The target is phosphoribosylpyrophosphate synthetase from Chitinophagaceae.

Target sequence: MKIYYTVKDAVCDLHEKGFTHDFQISGNDLLWVQQQCFVRTGDFSIKEYHQFRDRSEKGAGIIVFGVVALYHNVKGILIRHYSTKSFKTPPVLLKKMNDLINR

Starting minibinder: SLAAVEAAIDKDPEAAFKAIQALFEELEESEEEEEKKAKKIRKILRKIIKKLKKKGKISEKQAFVLLLYIDAYADGDDRDDLLDAIEEILKSQ

Every structure and binding outcome here comes from computation, not measurement.

## L68M

L68, on helix 4 of the binder, rests against target residues Y82, L94 and M97. The L68M mutant is predicted to lose much of its affinity for the target, so the starting design remains the parent sequence. The mutant cannot be placed reliably on the target. Methionine is also hydrophobic, which suggests that this patch needs the branched, less flexible shape of leucine.

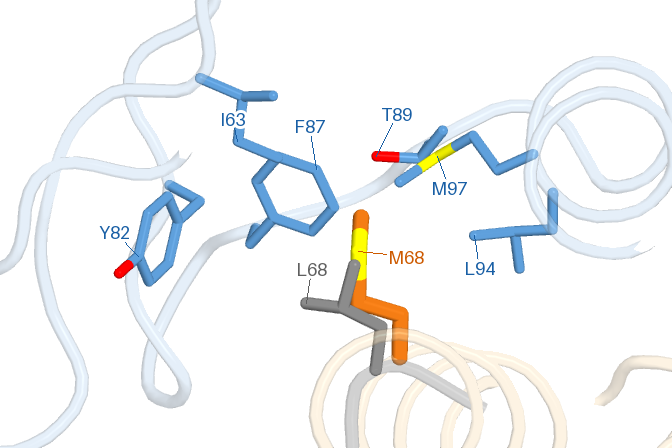
L68M near target Y82, L94 and M97, with the old side chain in gray, the new one in orange and target residues in blue. Throughout, dashed lines are the polar contacts of just the one model drawn; a bond that most other predictions lack is treated as absent in the text.

## S92Y

Binder S92, on helix 5, lies against target N102 and hydrogen bonds to it. Mutation to tyrosine is predicted to destabilize the complex and is not kept. No dependable binding geometry emerges. A large aromatic ring may not fit where the short serine side chain meets the target.

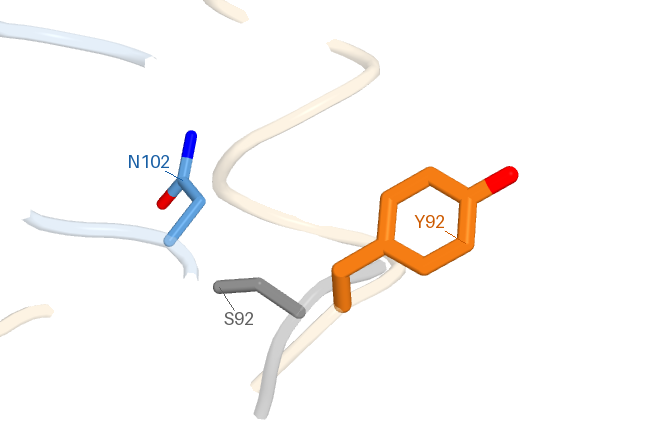
S92Y beside target N102.

## A72S

A72, on binder helix 4, only grazes target L94. The A72S mutant is modelled to bind more tightly than the parent sequence, and takes its place.

The serine lightly contacts target K88, T89 and L94. Elsewhere, binder E60 gains a salt bridge to target R53, while binder Y69 loses its hydrogen bond to the target K95 backbone. Binder K50 and K53 also come near the like charges of target K58 and R53, respectively. A small polar group may suit the edge of the target loop, but its light contacts do not clearly explain the gain.

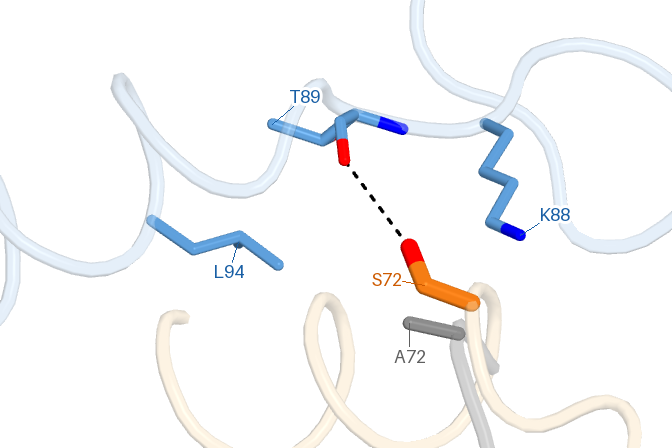
A72S with target K88, T89 and L94.

## Y69F

Binder Y69, on helix 4, contacts target L94 and N98 and hydrogen bonds to the L94 backbone. Y69F, which removes the hydroxyl, gives a predicted affinity loss and is dropped. The binder adopts a different pose, with the phenylalanine against target R53, G59 and Y82. The hydroxyl probably helps hold the binder in register along the target helix.

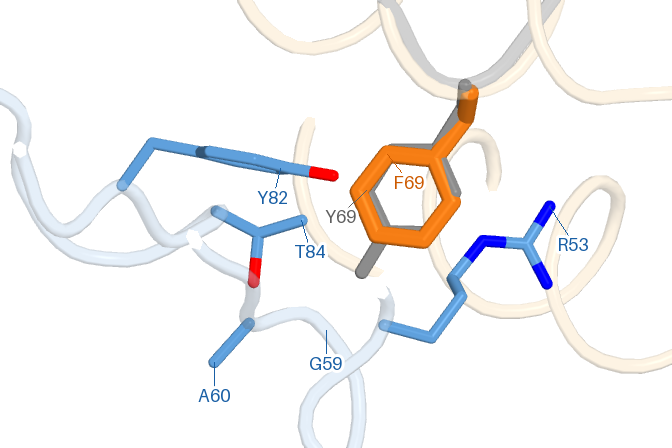
Y69F with target R53, G59 and Y82, the old binder superimposed on the new pose.

## E60F

E60, on binder helix 4, forms a salt bridge with target R53. With E60F, predicted binding worsens sharply, and the parent sequence stands. The model finds no convincing complex. Phenylalanine cannot pair with the charge of arginine, and its bulk may be hard to accommodate at this polar site.

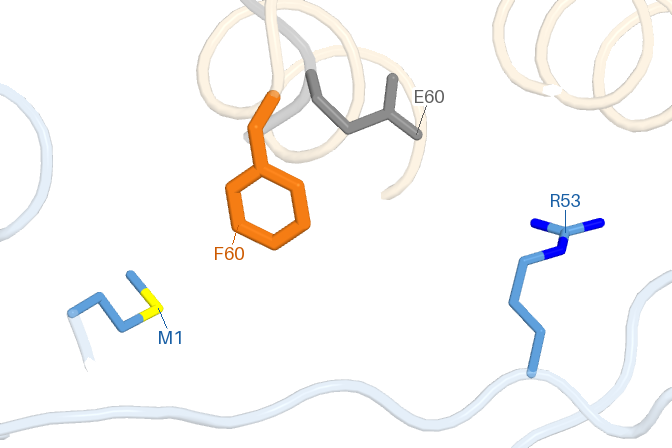
E60F near target M1 and R53.

## R46T, Q62N and F64I

Binder R46, on helix 3, brushes target T84. On helix 4, Q62 contacts target I101 and hydrogen bonds to N102, while F64 nestles among target Q51, I63, Y82 and M97. The R46T, Q62N and F64I mutant is expected to lose a great deal of affinity and is discarded. Its placement is uncertain. All three side chains become shorter and may fall short of their partners, but their effects cannot be separated.

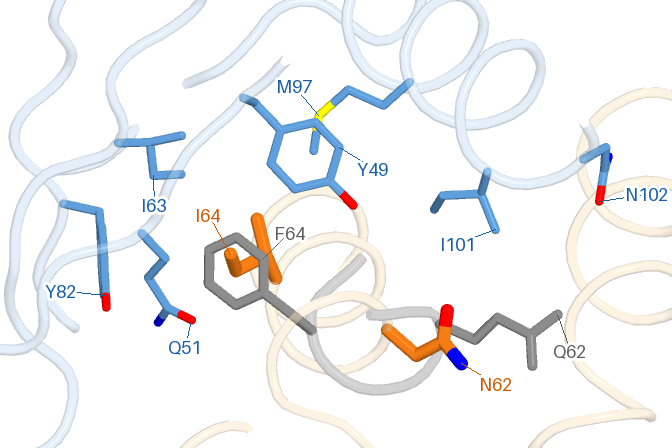
F64I and Q62N with target Q51, I63, Y82, M97, I101 and N102.

## Q62T

This mutant changes only binder Q62, which meets target I101 and N102. Q62T strongly destabilizes the modelled complex, so glutamine stays. There is no trustworthy structure to inspect. Threonine can form hydrogen bonds, but probably lacks the reach needed here, and its branching next to the backbone is less favorable in a helix.

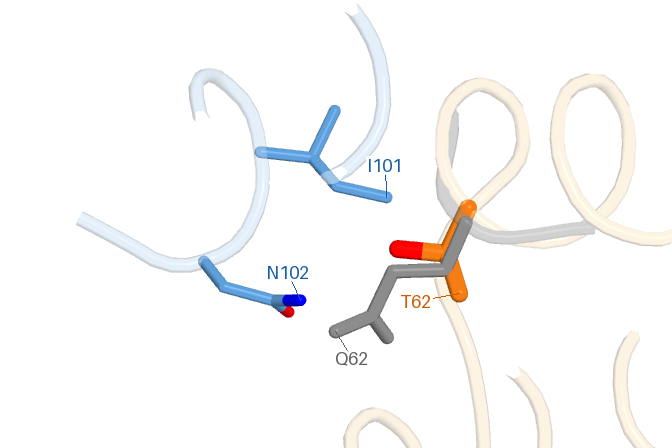
Q62T beside target I101 and N102.

## F64N

Binder F64 covers the largely hydrophobic patch of target Q51, I63, Y82 and M97. The F64N mutant is predicted to bind less tightly than the parent sequence and is set aside. Asparagine makes only glancing contact with target Q51 and R53. Binder D71 gains a backbone hydrogen bond to target K88, and binder K53 is no longer near target R53, but neither change seems to repay the lost aromatic packing.

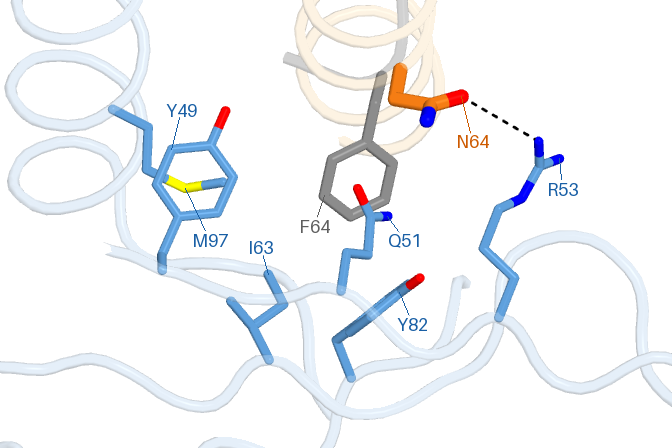
F64N among target Q51, R53, I63, Y82 and M97.

## F64S

The same binder ring, seated on target Q51, I63, Y82 and M97, is now replaced by serine. F64S gives a large predicted affinity loss and is not retained. The serine hydrogen bonds to target R53, and binder K53 again ends up away from that arginine. As with asparagine, a small polar group appears to be a poor substitute for covering the hydrophobic patch.

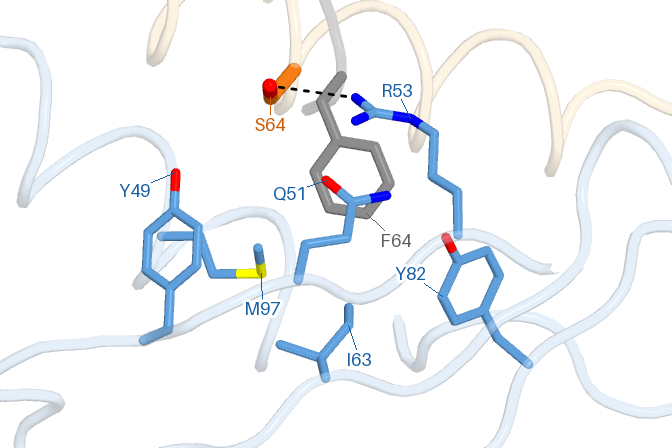
F64S among target Q51, R53, I63, Y82 and M97.

## L68D, D71E and S92P

On binder helix 4, L68 contacts target Y82, L94 and M97, and D71 rests on target T84. On helix 5, S92 lies against target N102. With L68D, D71E and S92P together, computed binding is far worse, and the parent sequence is unchanged. No reliable pose is found. Burying a charge at 68 and putting proline in a helix at 92 are both plausible causes, though neither is tested alone.

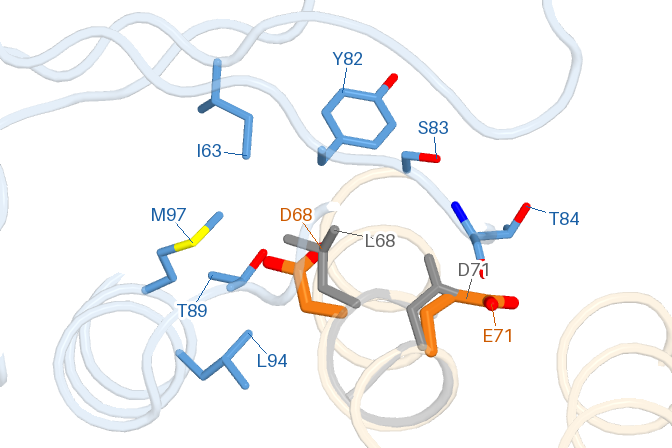
L68D and D71E with target Y82, T84, L94 and M97, the mutant superimposed on the earlier design's pose.

## R46S, K61M and I89T

Binder R46 skims target T84, and binder K61, on helix 4, lightly touches target M1, Y49 and I101. Binder I89, on helix 5, sits against target N98. The R46S, K61M and I89T mutant is predicted to lose much of its affinity and is not carried forward. The complex is too uncertain to read contacts from. Removing two positive charges may matter, but this mutant cannot assign the loss to any one mutation.

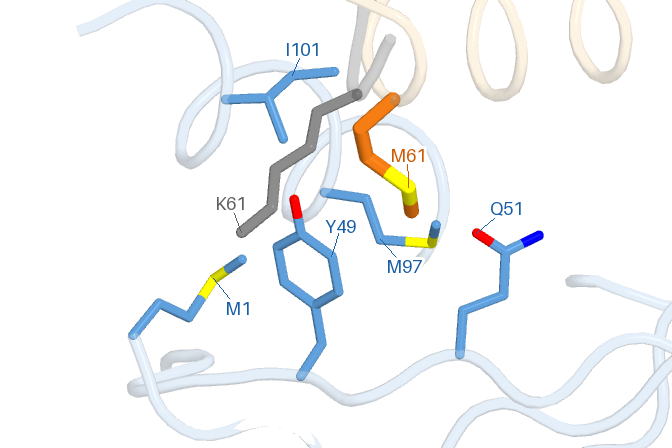
K61M near target M1, Y49 and I101.

## I89T

Here I89T is made alone, replacing the binder's hydrophobic contact with target N98. It is predicted to stabilize the complex, and joins A72S in the parent sequence.

The threonine hydrogen bonds to target N98 and N102, so its hydroxyl likely suits these amides better than a hydrocarbon does. Binder Y69 regains its bond to the target K95 backbone, while binder V65 loses contact with target I101. The preceding triple mutant's loss therefore seems to involve R46S, K61M or the combination.

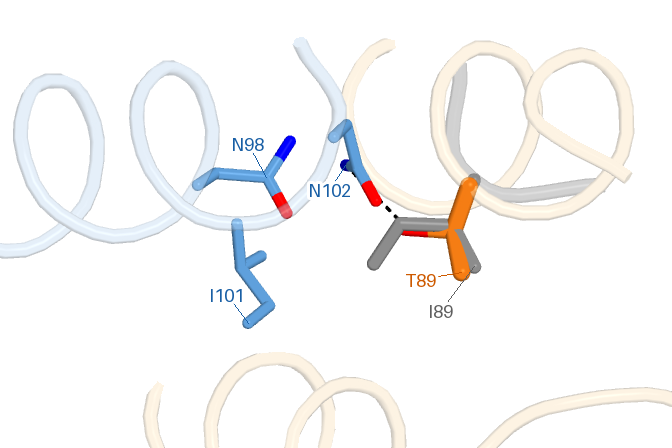
I89T with target N98, I101 and N102.

## D71Q

Binder D71 rests on target T84 and now makes a backbone hydrogen bond to target K88. The D71Q mutant is modelled to bind far less tightly than the parent sequence, which is retained. It has no well-defined position on the target. Losing a negative charge beside a lysine-bearing target loop could contribute, but there are no contacts to confirm this.

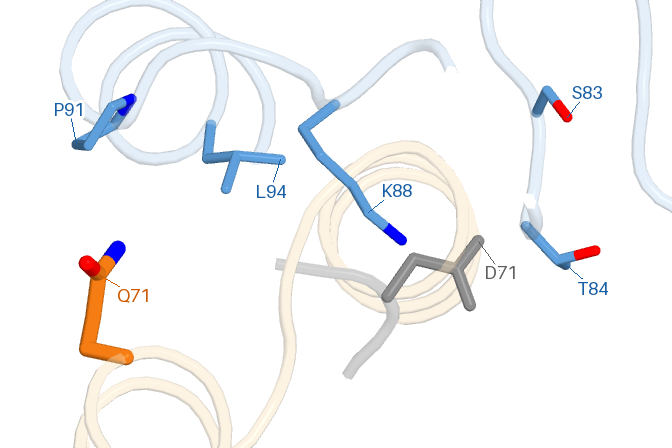
D71Q with target S83, T84 and K88, the mutant overlaid on the earlier design's pose.

## S92A

In the current parent sequence, binder S92 touches target N102 without a hydrogen bond. S92A gives about the same predicted affinity and is not adopted. Alanine keeps the contact with N102. Together with the tyrosine result, this suggests that small size matters more here than the hydroxyl.

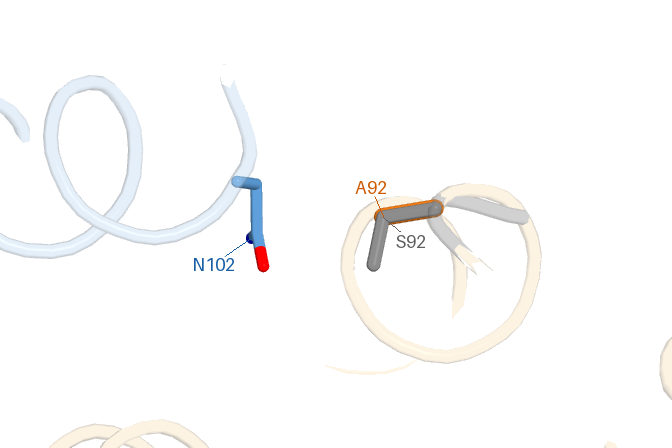
S92A beside target N102.

## A85V, E88L and T89L

All three positions lie on binder helix 5. A85 grazes target N98. E88 forms a salt bridge with target K95, hydrogen bonds to N98 and sits near the like charge of D99. Binder T89 hydrogen bonds to target N98 and N102. With A85V, E88L and T89L, predicted binding worsens greatly, and none is kept. No credible complex results. Together, the mutations probably present too hydrophobic a face to this polar stretch of target helix.

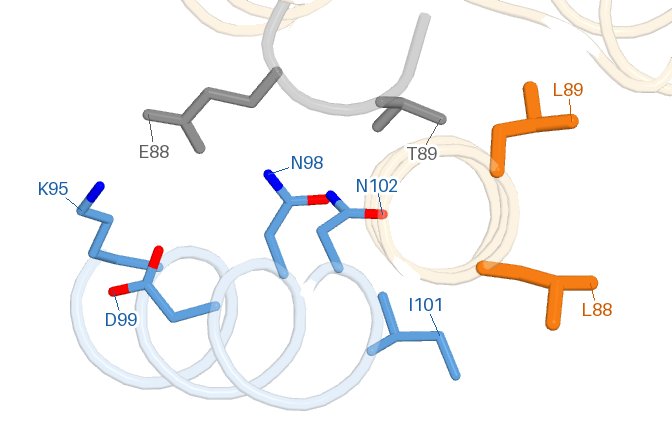
E88L and T89L with target K95, N98, D99 and N102, the mutant overlaid on the earlier design's pose.

## A74E

A74, in the binder loop after helix 4, has no consistent contact with the target. The A74E mutant is expected to keep roughly the affinity of the parent sequence, and does not replace it. The glutamate only brushes target K88, apparently too loosely for the opposite charges to add much.

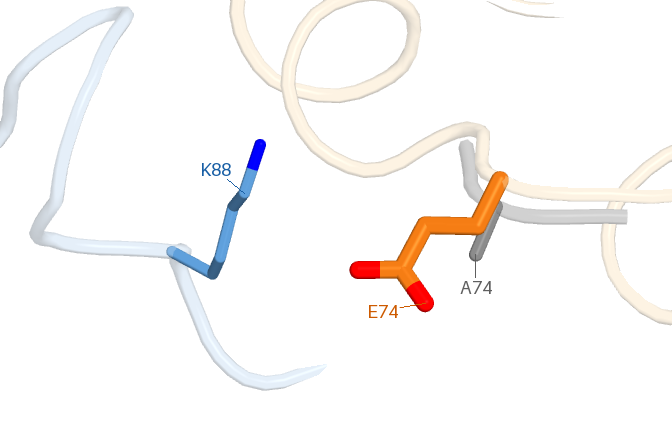
A74E near target K88.

## D71Q, A74E and E88T

Binder D71 contacts target T84 and K88, while A74 has no steady partner. Binder E88 bonds to target K95 and N98, close to target D99. Combining D71Q, A74E and E88T is predicted to stabilize the complex, and all three enter the parent sequence.

Q71 lies against target T84 and K85 and hydrogen bonds to the K85 backbone. E74 forms a salt bridge with target K88, and binder T88 contacts target N102. Binder R46 also gains a hydrogen bond to the backbone of target T84, which binder L67 now touches.

Alone, D71Q is strongly unfavorable and A74E neutral, while E88T is untested, so the gain belongs to the set. One possibility is that E74 replaces the charge lost at 71, while T88 relieves repulsion from target D99.

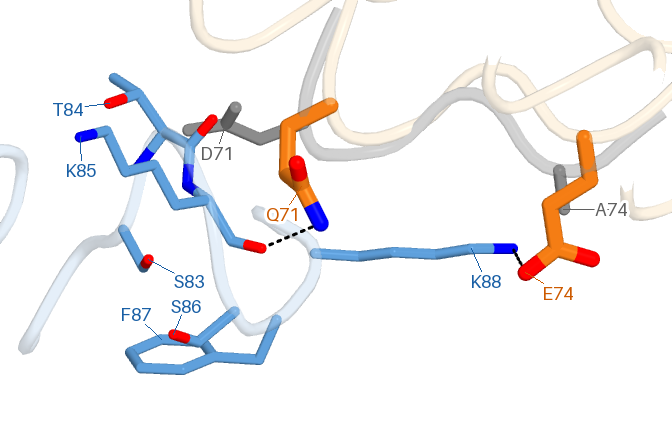
D71Q and A74E with target T84, K85 and K88.

## E60L, L67R and T88I

Binder E60 pairs with target R53, L67 on helix 4 touches target T84, and binder T88 meets target N102. The E60L, L67R and T88I mutant is computed to bind much less tightly than the parent sequence and is dropped. Its pose is unresolved. Loss of the salt bridge would fit the E60F result, but the other mutations may contribute as much.

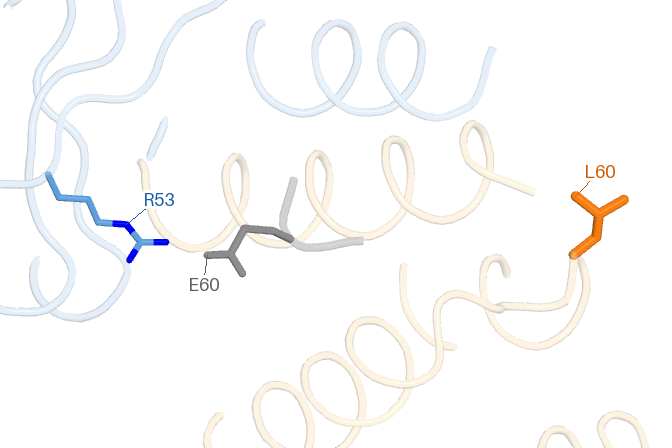
E60L beside target R53, the mutant superimposed on the earlier design's pose.

## Y69R

Binder Y69 lies across target L94 and N98 and hydrogen bonds to the K95 backbone. Y69R gives a large predicted affinity loss, so tyrosine stays. Arginine contacts target L94 and bonds to its backbone, but no longer covers target N98, and binder T89 loses its hydrogen bond to that residue. Taken with Y69F, this suggests that the position needs both the ring and the hydroxyl.

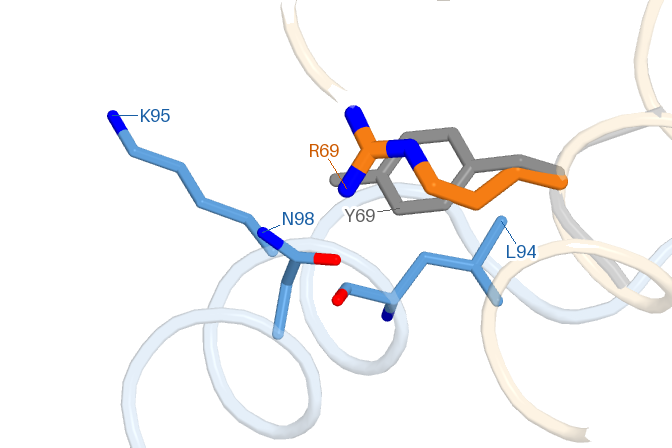
Y69R with target L94, K95 and N98.

## Final design

The best design carries D71Q, A72S, A74E, E88T and I89T. It is predicted to bind far better than the start, with a confidently modelled interface.

Final sequence: SLAAVEAAIDKDPEAAFKAIQALFEELEESEEEEEKKAKKIRKILRKIIKKLKKKGKISEKQAFVLLLYIQSYEDGDDRDDLLDAIETTLKSQ

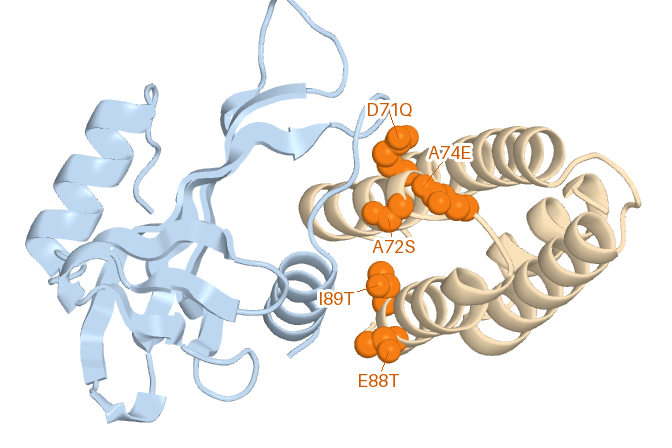
The final complex, with the target in pale blue, the binder in pale orange and side chains that differ from the start as orange spheres.

## What this target wants from a binder

The predictions favor a hydrophobic center on binder helix 4, where F64, V65 and L68 cover the target surface around I63, Y82, L94 and M97. Phenylalanine is preferred at 64 and leucine at 68. Around them, the models favor tyrosine at 69 to reach the target backbone, glutamine at 62 for target N102, and glutamate at 60 for target R53.

At the edges, the predictions favor polar partners. Binder Q71 and E74, introduced together with T88, engage the target loop from T84 to K88, with R46, L67 and a serine at 72 alongside. On helix 5, threonine at 89 suits target N98 and N102, and position 92 does best with a small residue such as serine or alanine.

The models argue against small polar residues at 64, even a conservative swap to methionine at 68, loss of the ring or hydroxyl at 69, and bulk at 92. Shortening Q62, removing the charge at 60, making the contact face of helix 5 hydrophobic, and introducing D71Q without its companion mutations are also predicted to weaken binding.